# Fitting a nanobody to a helical face of cytochrome c

A lysine stands at the end of one of the target's helices, with a glutamate two residues along in the adjoining loop. This pair of opposite charges borders a helical surface rich in glycine and alanine. The target is a cytochrome c from Gammaproteobacteria, and the binder is a nanobody.

Target sequence: MKRQTALSCAAVLFAVTAVAHGAGEPTPAERAVGYRQSVFHVIAGNFGPMAGMVKGEIPFDAKAFALRAERVAFLSTLPLEGFIPDSRVGKTDAKQEIWDNMDDFKAKMESFQTEAGKLAEAAKTASAIDALKPQFGKVGQACKDCHDKYKED

Starting nanobody: QVQLVESGGGSVQAGGSLRLSCAASGVTSSIFQRGWFRQAPGKQREFVAAIFGWGGFPYYADSVKGRFTITRDNAKNTMYLQMDSLKPEDTAVYYCNASRFGKGGTIEDYWGQGTQVTVSS

In silico complex, binder last:
Amino acid sequence: MKRQTALSCAAVLFAVTAVAHGAGEPTPAERAVGYRQSVFHVIAGNFGPMAGMVKGEIPFDAKAFALRAERVAFLSTLPLEGFIPDSRVGKTDAKQEIWDNMDDFKAKMESFQTEAGKLAEAAKTASAIDALKPQFGKVGQACKDCHDKYKED
Amino acid sequence: QVQLVESGGGSVQAGGSLRLSCAASGVTSSIFQRGWFRQAPGKQREFVAAIFGWGGFPYYADSVKGRFTITRDNAKNTMYLQMDSLKPEDTAVYYCNASRFGKGGTIEDYWGQGTQVTVSS
Repeated sequence: MKRQTALSCAAVLFAVTAVAHGAGEPTPAERAVGYRQSVFHVIAGNFGPMAGMVKGEIPFDAKAFALRAERVAFLSTLPLEGFIPDSRVGKTDAKQEIWDNMDDFKAKMESFQTEAGKLAEAAKTASAIDALKPQFGKVGQACKDCHDKYKED
Repeated sequence: QVQLVESGGGSVQAGGSLRLSCAASGVTSSIFQRGWFRQAPGKQREFVAAIFGWGGFPYYADSVKGRFTITRDNAKNTMYLQMDSLKPEDTAVYYCNASRFGKGGTIEDYWGQGTQVTVSS
């Protein structure tokens, strides 16, 4: 018998060719989409429990709120770098208007950063949720202002 | 502006399961949270479960944790509540809820009409 080796070589070559499956290197645009979506997911994972506390759905925990507010404030500085030119690709809810109106989009993201920072600062010393509700509302307004204009339904 | 329609309620024996659905329509882009509340006869409406809209991050009332699972299908703009290991104490009208930020950062709540869940022993 010559080949299980001949068979093996052919299988290896086809396996290498099959490894050229669609998991090839992501483009810069695809990386950018993945990056900004990942950051928004982590923001949401921290902001959700804060909203639950504000709504009275879960008990207020001042330490947990402050920690999450600090995380949101830091994370809010990251998504903009993921909106590179021509990066409305693949599966995304981002509207083309972002790239058509980048100065306005950037201003809205900066408003979110500013209000999230203020919330993180207020949360450092707050002992009751009522002290945090007004600034939480301002963060919510910043989220709404951007989403109403730039996010698909 | 936002309309919510529940379905999937019904009667089941203790230990059984039900799956509730909530279809959303209208202007939904600003919704930050969707959830379920329930109201038993003679009691106030109480929180059951919620999911934070953008990331799909759920949280639950202690009384249902481990038994109920909230999920979201973004393509259908539909939220689900899988209710397992049902107890007679779970008998209530279940209400779908959505929350959005309104003017000035206020929270605006929208409610469905409710669906009856009855768990008999």

All structures and binding changes here come from computer prediction, with nothing measured in the lab. Residues are numbered sequentially along each chain, without an antibody numbering scheme. Each design is built on the current lead and compared with it, and its mutations are kept only if it comes out ahead.

## The binding loops and the target's Lys55

Problem: What do S29D in CDR1 and F101L in CDR3 do to the starting nanobody?

Solution: Predicted binding is sharply reduced, and the model finds no reliable pose. The binder's Ser29 hydrogen-bonded to target Asp153, which an aspartate would probably repel. Leucine may also cover less of the patch that binder Phe101 filled against target Phe47, Phe136, Gly140 and Lys144.

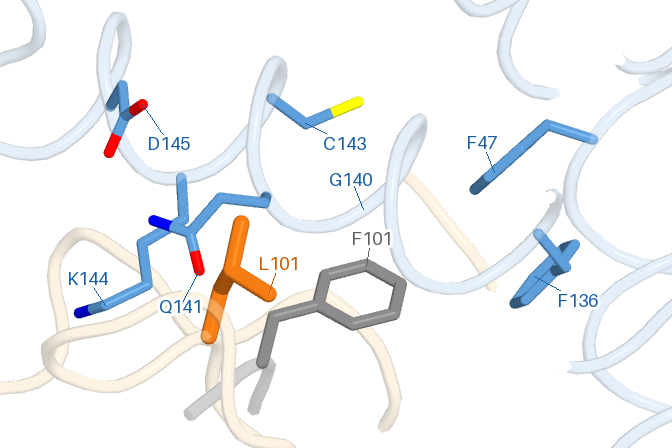
F101L overlaid on the earlier pose near target Phe47, Phe136 and Lys144, with the old side chain gray, the new one orange and target residues blue. Each close-up shows one of several predicted models, with close polar atoms joined by dashes; only those that persist from model to model count as bonds in the text.

Problem: How does F57Y in CDR2 fare alongside I107A and D109R in CDR3?

Solution: It comes out far behind in the prediction, with its placement uncertain. Binder Phe57 lay against target Gly45, while Ile107 and Asp109 held target Lys55 through packing and a salt bridge. Turning that lysine's acidic partner positive is a plausible cause.

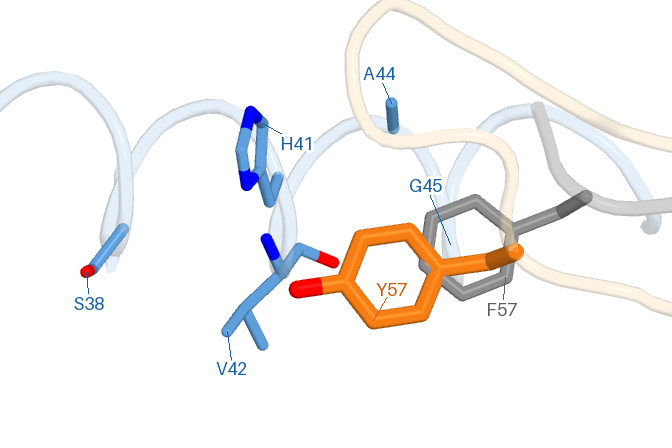
F57Y beside target His41, Ala44 and Gly45.

Problem: What about Q33R in CDR1 with G105A in CDR3?

Solution: This design is expected to be a weaker binder. Binder Arg33 replaces a hydrogen bond to target Glu57 with a salt bridge, but brings positive charge close to target Lys55, which loses its contacts with binder Phe32 and Ser99. That may outweigh the new packing of binder Ala105 against target Gly137 and Lys138.

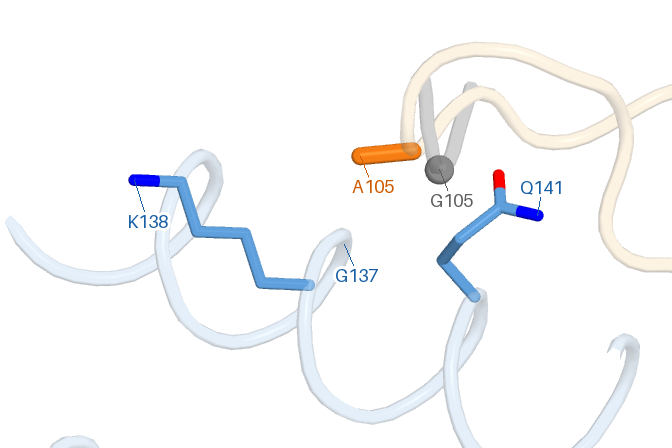
G105A beside target Gly137, Lys138 and Gln141.

Problem: What follows from F32W in CDR1 plus S99T and G104E in CDR3?

Solution: The trio is predicted to destabilize the complex greatly. Binder Trp32 keeps target Ala51 but gives up Lys55, and binder Tyr59 loses its hydrogen bond to target Glu57. The binder's Thr99 and Glu104 preserve the old hydrogen bonds, so the larger ring is a suspect, though untested alone.

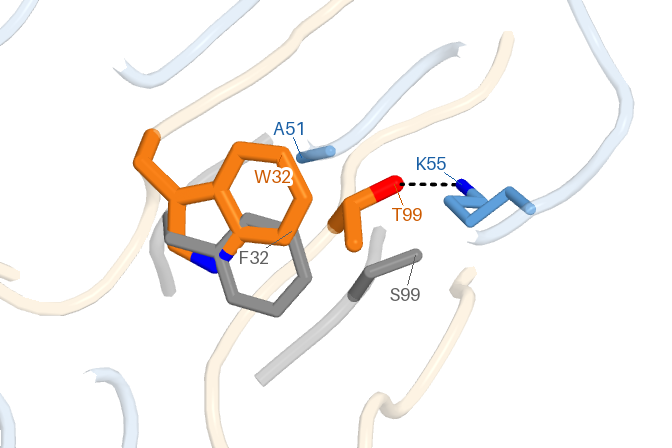
F32W and S99T beside target Ala51 and Lys55.

Problem: How does Q33N in CDR1 combine with R100T and G105A in CDR3?

Solution: Predicted binding is improved, and this becomes the current lead. Binder Asn33 keeps the hydrogen bond to target Glu57 and adds packing against Lys55. Binder Thr100 makes no lasting contact but removes a positive charge near target Lys144, while binder Ala105 rests on target Gly137 and Lys138. Less repulsion and a closer fit may both contribute.

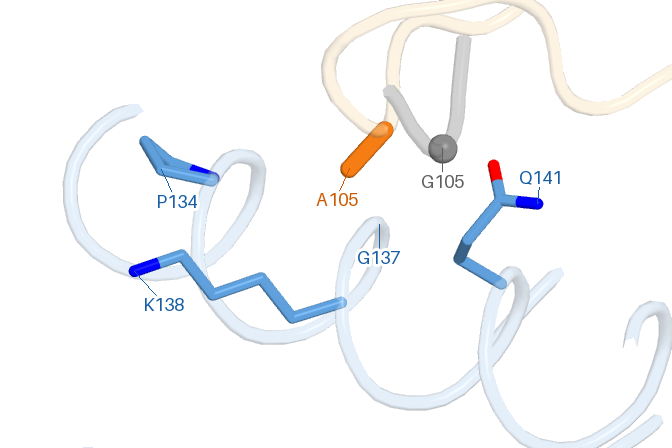
G105A among target Pro134, Gly137, Lys138 and Gln141.

## CDR2 and the helix from His41 to Gly52

Problem: Where do F52L in CDR2 and A105T in CDR3 leave the design?

Solution: They leave it far behind in the prediction. Binder Phe52 covered target Ala44, Phe47, Gly48 and Ala51; leucine loses Phe47 and Ala51 while picking up Pro49. Binder Thr105 loses target Lys138. A flat ring probably suits this shallow surface better than a branched chain.

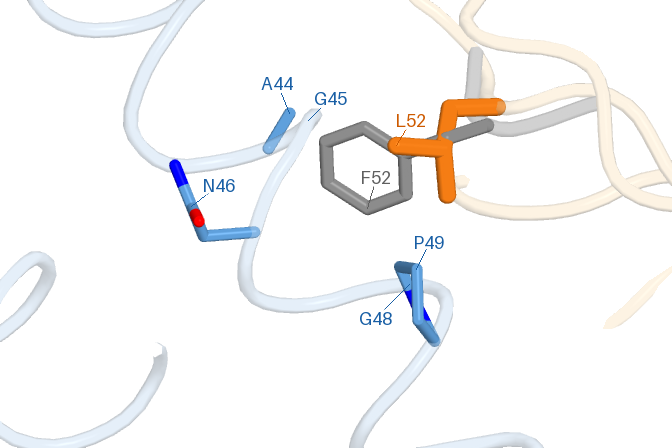
F52L near target Ala44, Gly48 and Pro49, with the old binder overlaid on the new pose.

Problem: What happens with F52Y and F57H in CDR2, plus G102D in CDR3?

Solution: A much weaker binder is expected, and the pose moves. Binder Tyr52 leaves target Ala44, Phe47 and Ala51 and hydrogen-bonds to Glu57. Binder His57 loses the phenylalanine's hold on target His41, Ala44 and Gly45, and binder Asp102 only grazes the target. More polar rings seem poorly matched to this helix.

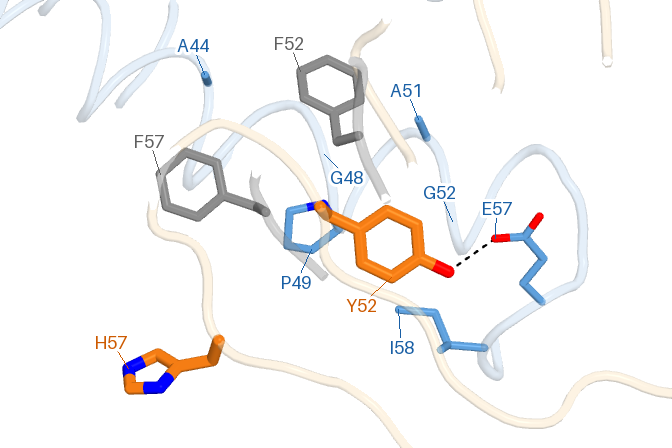
F52Y and F57H near target Ala44, Gly48, Pro49 and Glu57.

Problem: What is the effect of G53L in CDR2 and G102S in CDR3?

Solution: They are predicted to stabilize the complex, and both join the current lead. Their own contacts don't explain it: binder Leu53 has no persistent partner, and Ser102 merely brushes target Gln141. Elsewhere, binder Ser29 gains hydrogen bonds to target His147 and Asp153, while binder Asn33 loses its bond to target Glu57. Replacing two flexible glycines may help settle the loops.

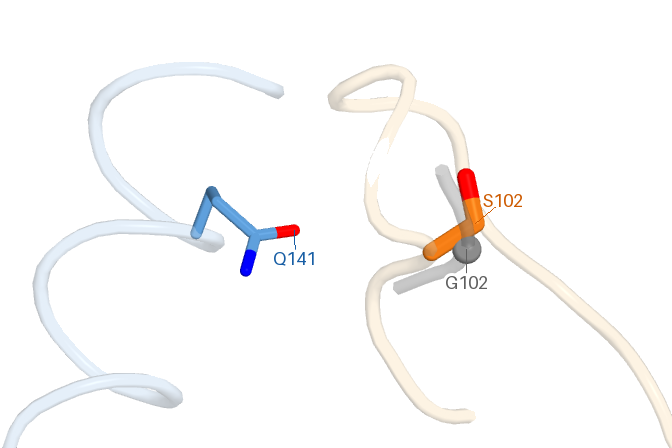
G102S beside target Gln141.

## Tyr59, CDR3 and the helix around Gly140

Problem: How do S30I in CDR1, Y59F in CDR2 and F101G in CDR3 perform?

Solution: Predicted binding falls steeply, leaving no trustworthy pose. The mutations remove the hydroxyls that linked binder Ser30 to target Asp148 and binder Tyr59 to target Glu57. They also delete the ring covering target Phe136, Gly137 and Gly140. Any of these losses could matter.

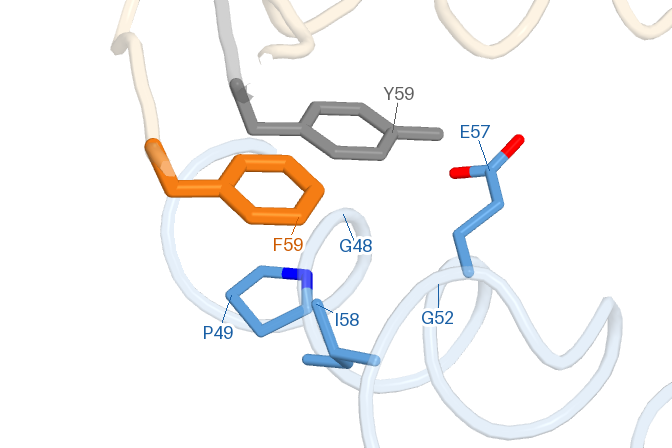
Y59F near target Gly52, Glu57 and Ile58.

Problem: What about K103M and I107Y, both in CDR3?

Solution: The pair comes out far behind, and the model cannot place it reliably. Binder Lys103 only skimmed target Gln141, whereas binder Ile107 lay against target Lys55. Tyrosine may be too bulky there.

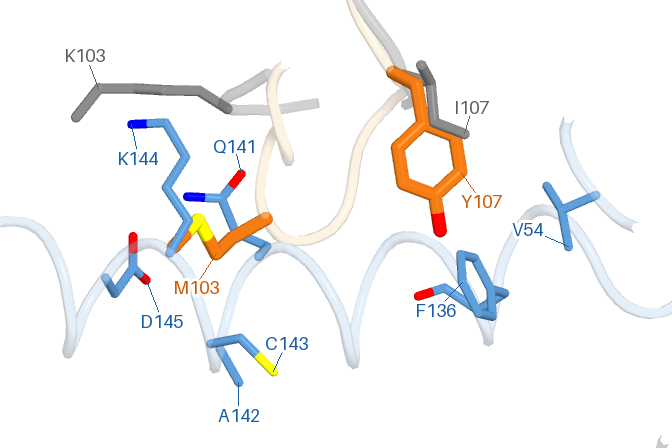
I107Y and K103M overlaid on the earlier pose near target Val54, Phe136 and Gln141.

Problem: What comes of S30K, Y59M and F101N, one in each CDR?

Solution: This is expected to be a far weaker binder, with no dependable pose. Lysine replaces a binder serine that touched target Lys144, inviting repulsion. Methionine cannot reproduce binder Tyr59's hydrogen bond, and asparagine offers a small polar group where binder Phe101 offered a broad nonpolar face.

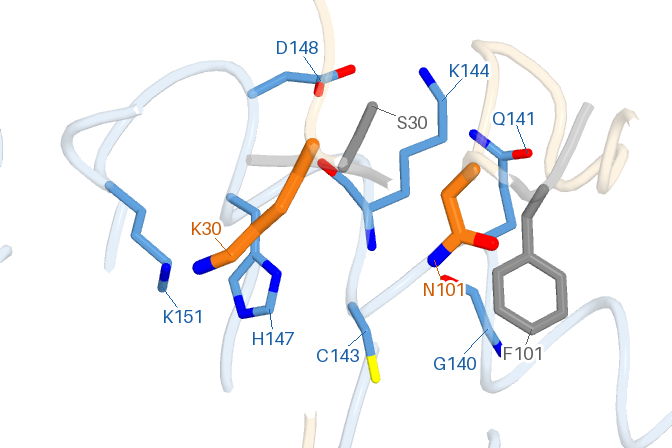
F101N and S30K overlaid on the earlier pose near target Gly140, Lys144 and Asp148.

Problem: How does isoleucine fare in CDR2 and CDR3, with Y59I and F101I?

Solution: Predicted binding is reduced. Binder Ile59 hardly reaches target Gly52, Glu57 and Ile58, which the tyrosine covered. Binder Ile101 keeps target Gly140 and gains Gln141, but loses Phe136 and Gly137. Hydrophobic character apparently cannot replace the reach of both rings.

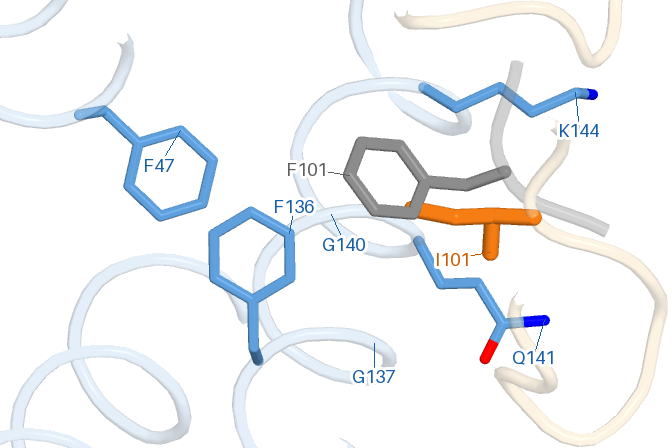
F101I near target Phe136, Gly137, Gly140 and Gln141.

## Around Lys55, Glu57 and Gln141

Problem: What do N33E in CDR1, P58T in CDR2 and A105G in CDR3 change?

Solution: Predicted binding is essentially unchanged, so the current lead stays. Binder Glu33 forms a salt bridge with target Lys55 but sits near target Glu57, so attraction and repulsion may cancel. Binder position 58 makes no regular contact either way, and Gly105 gives up most of the alanine's packing.

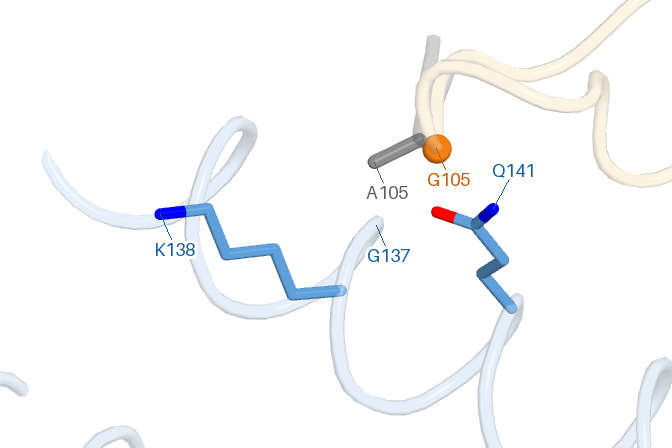
A105G beside target Gly137, Lys138 and Gln141.

Problem: What happens with N33Y in CDR1, plus N97S and S99K in CDR3?

Solution: They are predicted to destabilize the complex severely, and no clear pose emerges. All three original residues sat near target Lys55, with binder Ser99 hydrogen-bonding to it. A large ring and another lysine probably crowd and repel it.

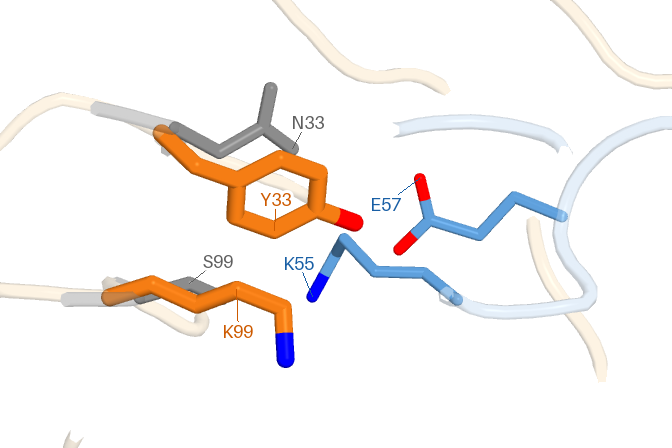
N33Y and S99K overlaid on the earlier pose near target Lys55 and Glu57.

Problem: How do A105S and D109K in CDR3 compare with the current lead?

Solution: They come out far behind in the prediction, with the placement unresolved. Serine makes the binder's small contact with target Gly137 and Lys138 more polar. The likelier cause is binder Lys109, which removes the salt bridge to target Lys55, as arginine did earlier.

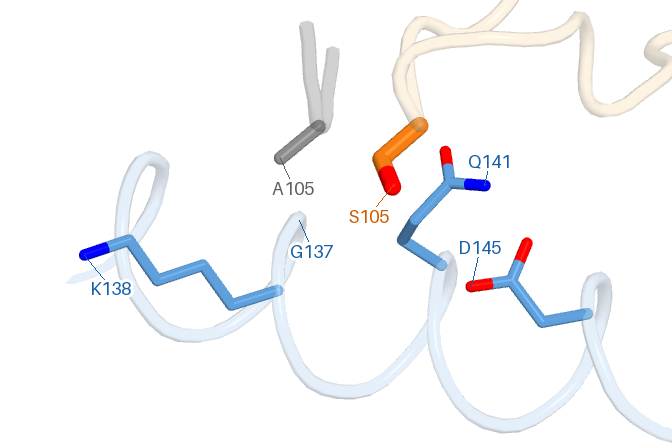
A105S overlaid on the earlier pose near target Gly137, Lys138 and Gln141.

Problem: What about neighboring glutamines in CDR3, F101Q and S102Q?

Solution: Predicted binding is greatly reduced, without a convincing pose. Binder Ser102 had little contact to lose, which points toward the missing Phe101 ring over target Phe136, Gly137 and Gly140.

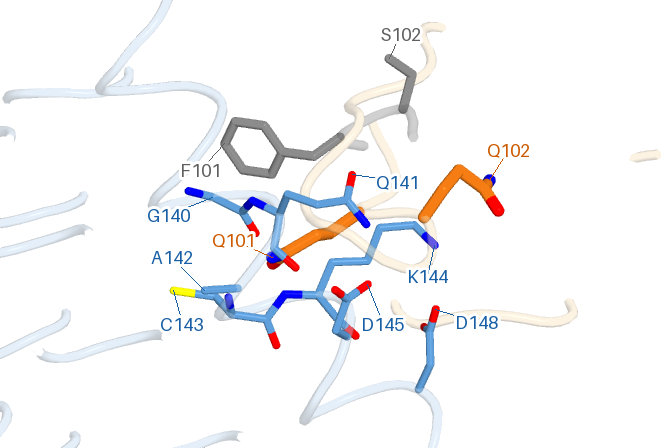
F101Q and S102Q overlaid on the earlier pose near target Gly140, Gln141 and Lys144.

Problem: How do N33Q, F52H and A105G, one per CDR, work together?

Solution: A much weaker binder is expected. Binder Gln33 keeps contact with target Lys55 and hydrogen-bonds to Glu57, but binder His52 loses target Ala51 and Gly105 loses packing. Since A105G also appeared in a neutral design, the polar histidine is the stronger suspect.

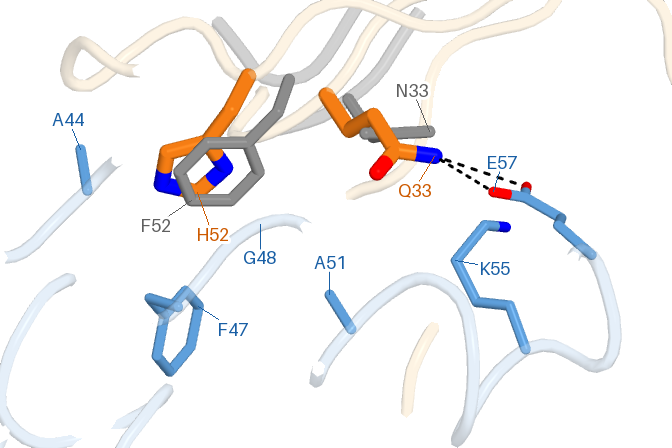
F52H and N33Q near target Phe47, Ala51, Lys55 and Glu57.

Problem: What results from F57Y in CDR2 with I107Q in CDR3?

Solution: The design comes out far behind, and its pose is uncertain. Both mutations add polarity at packing contacts: binder Phe57 against target His41, Ala44 and Gly45, and binder Ile107 against target Lys55. Their effects cannot be separated.

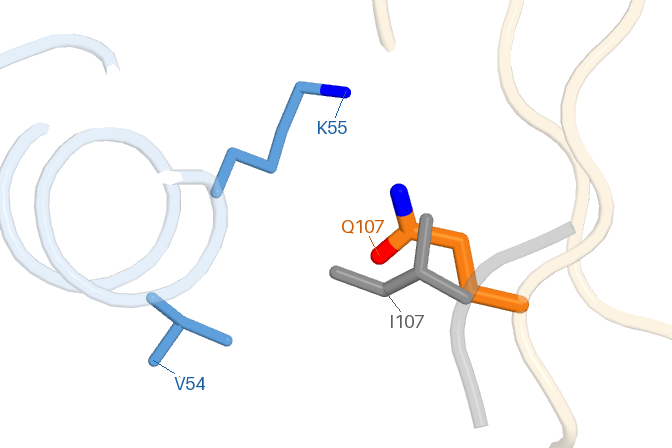
I107Q overlaid on the earlier pose near target Val54 and Lys55.

## What this target wants from a binder

The best design carries Q33N, G53L, R100T, G102S and G105A. It is expected to be a far stronger binder than the starting nanobody, and its interface is modelled with confidence.

Final nanobody: QVQLVESGGGSVQAGGSLRLSCAASGVTSSIFNRGWFRQAPGKQREFVAAIFLWGGFPYYADSVKGRFTITRDNAKNTMYLQMDSLKPEDTAVYYCNASTFSKGATIEDYWGQGTQVTVSS

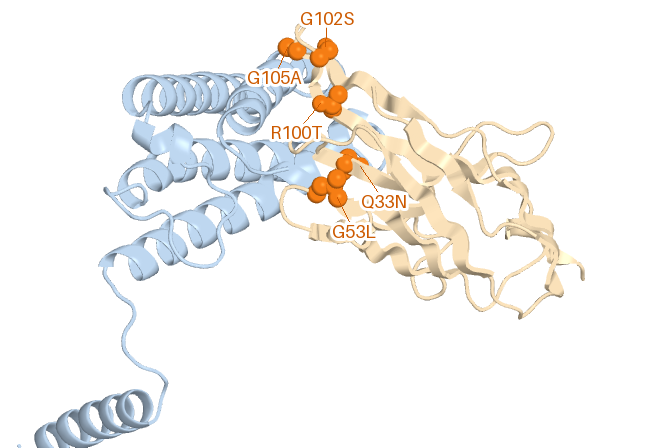
The final complex, with the target pale blue, the binder pale orange and side chains that differ from the start as orange spheres.

The predictions favor aromatic rings over the target's small helical residues: binder Phe52 and Phe57 along His41 to Ala51, and binder Phe101 over Phe136, Gly137 and Gly140. Binder Tyr59 adds a hydroxyl for target Glu57. Every design replacing one of these rings falls behind, though always with other mutations present.

Around target Lys55, they favor an acid at binder position 109, nonpolar packing from Phe32 and Ile107, a small hydrogen-bonding Ser99 and a compact Asn33. The best design also keeps binder Ser29 and Ser30 near target Asp153 and Asp148, a neutral residue at 100 and a small one at 105. The changes to avoid, by these predictions, are positive charge near target Lys55 or Lys144, extra bulk around Lys55, and smaller or more polar substitutes for the rings.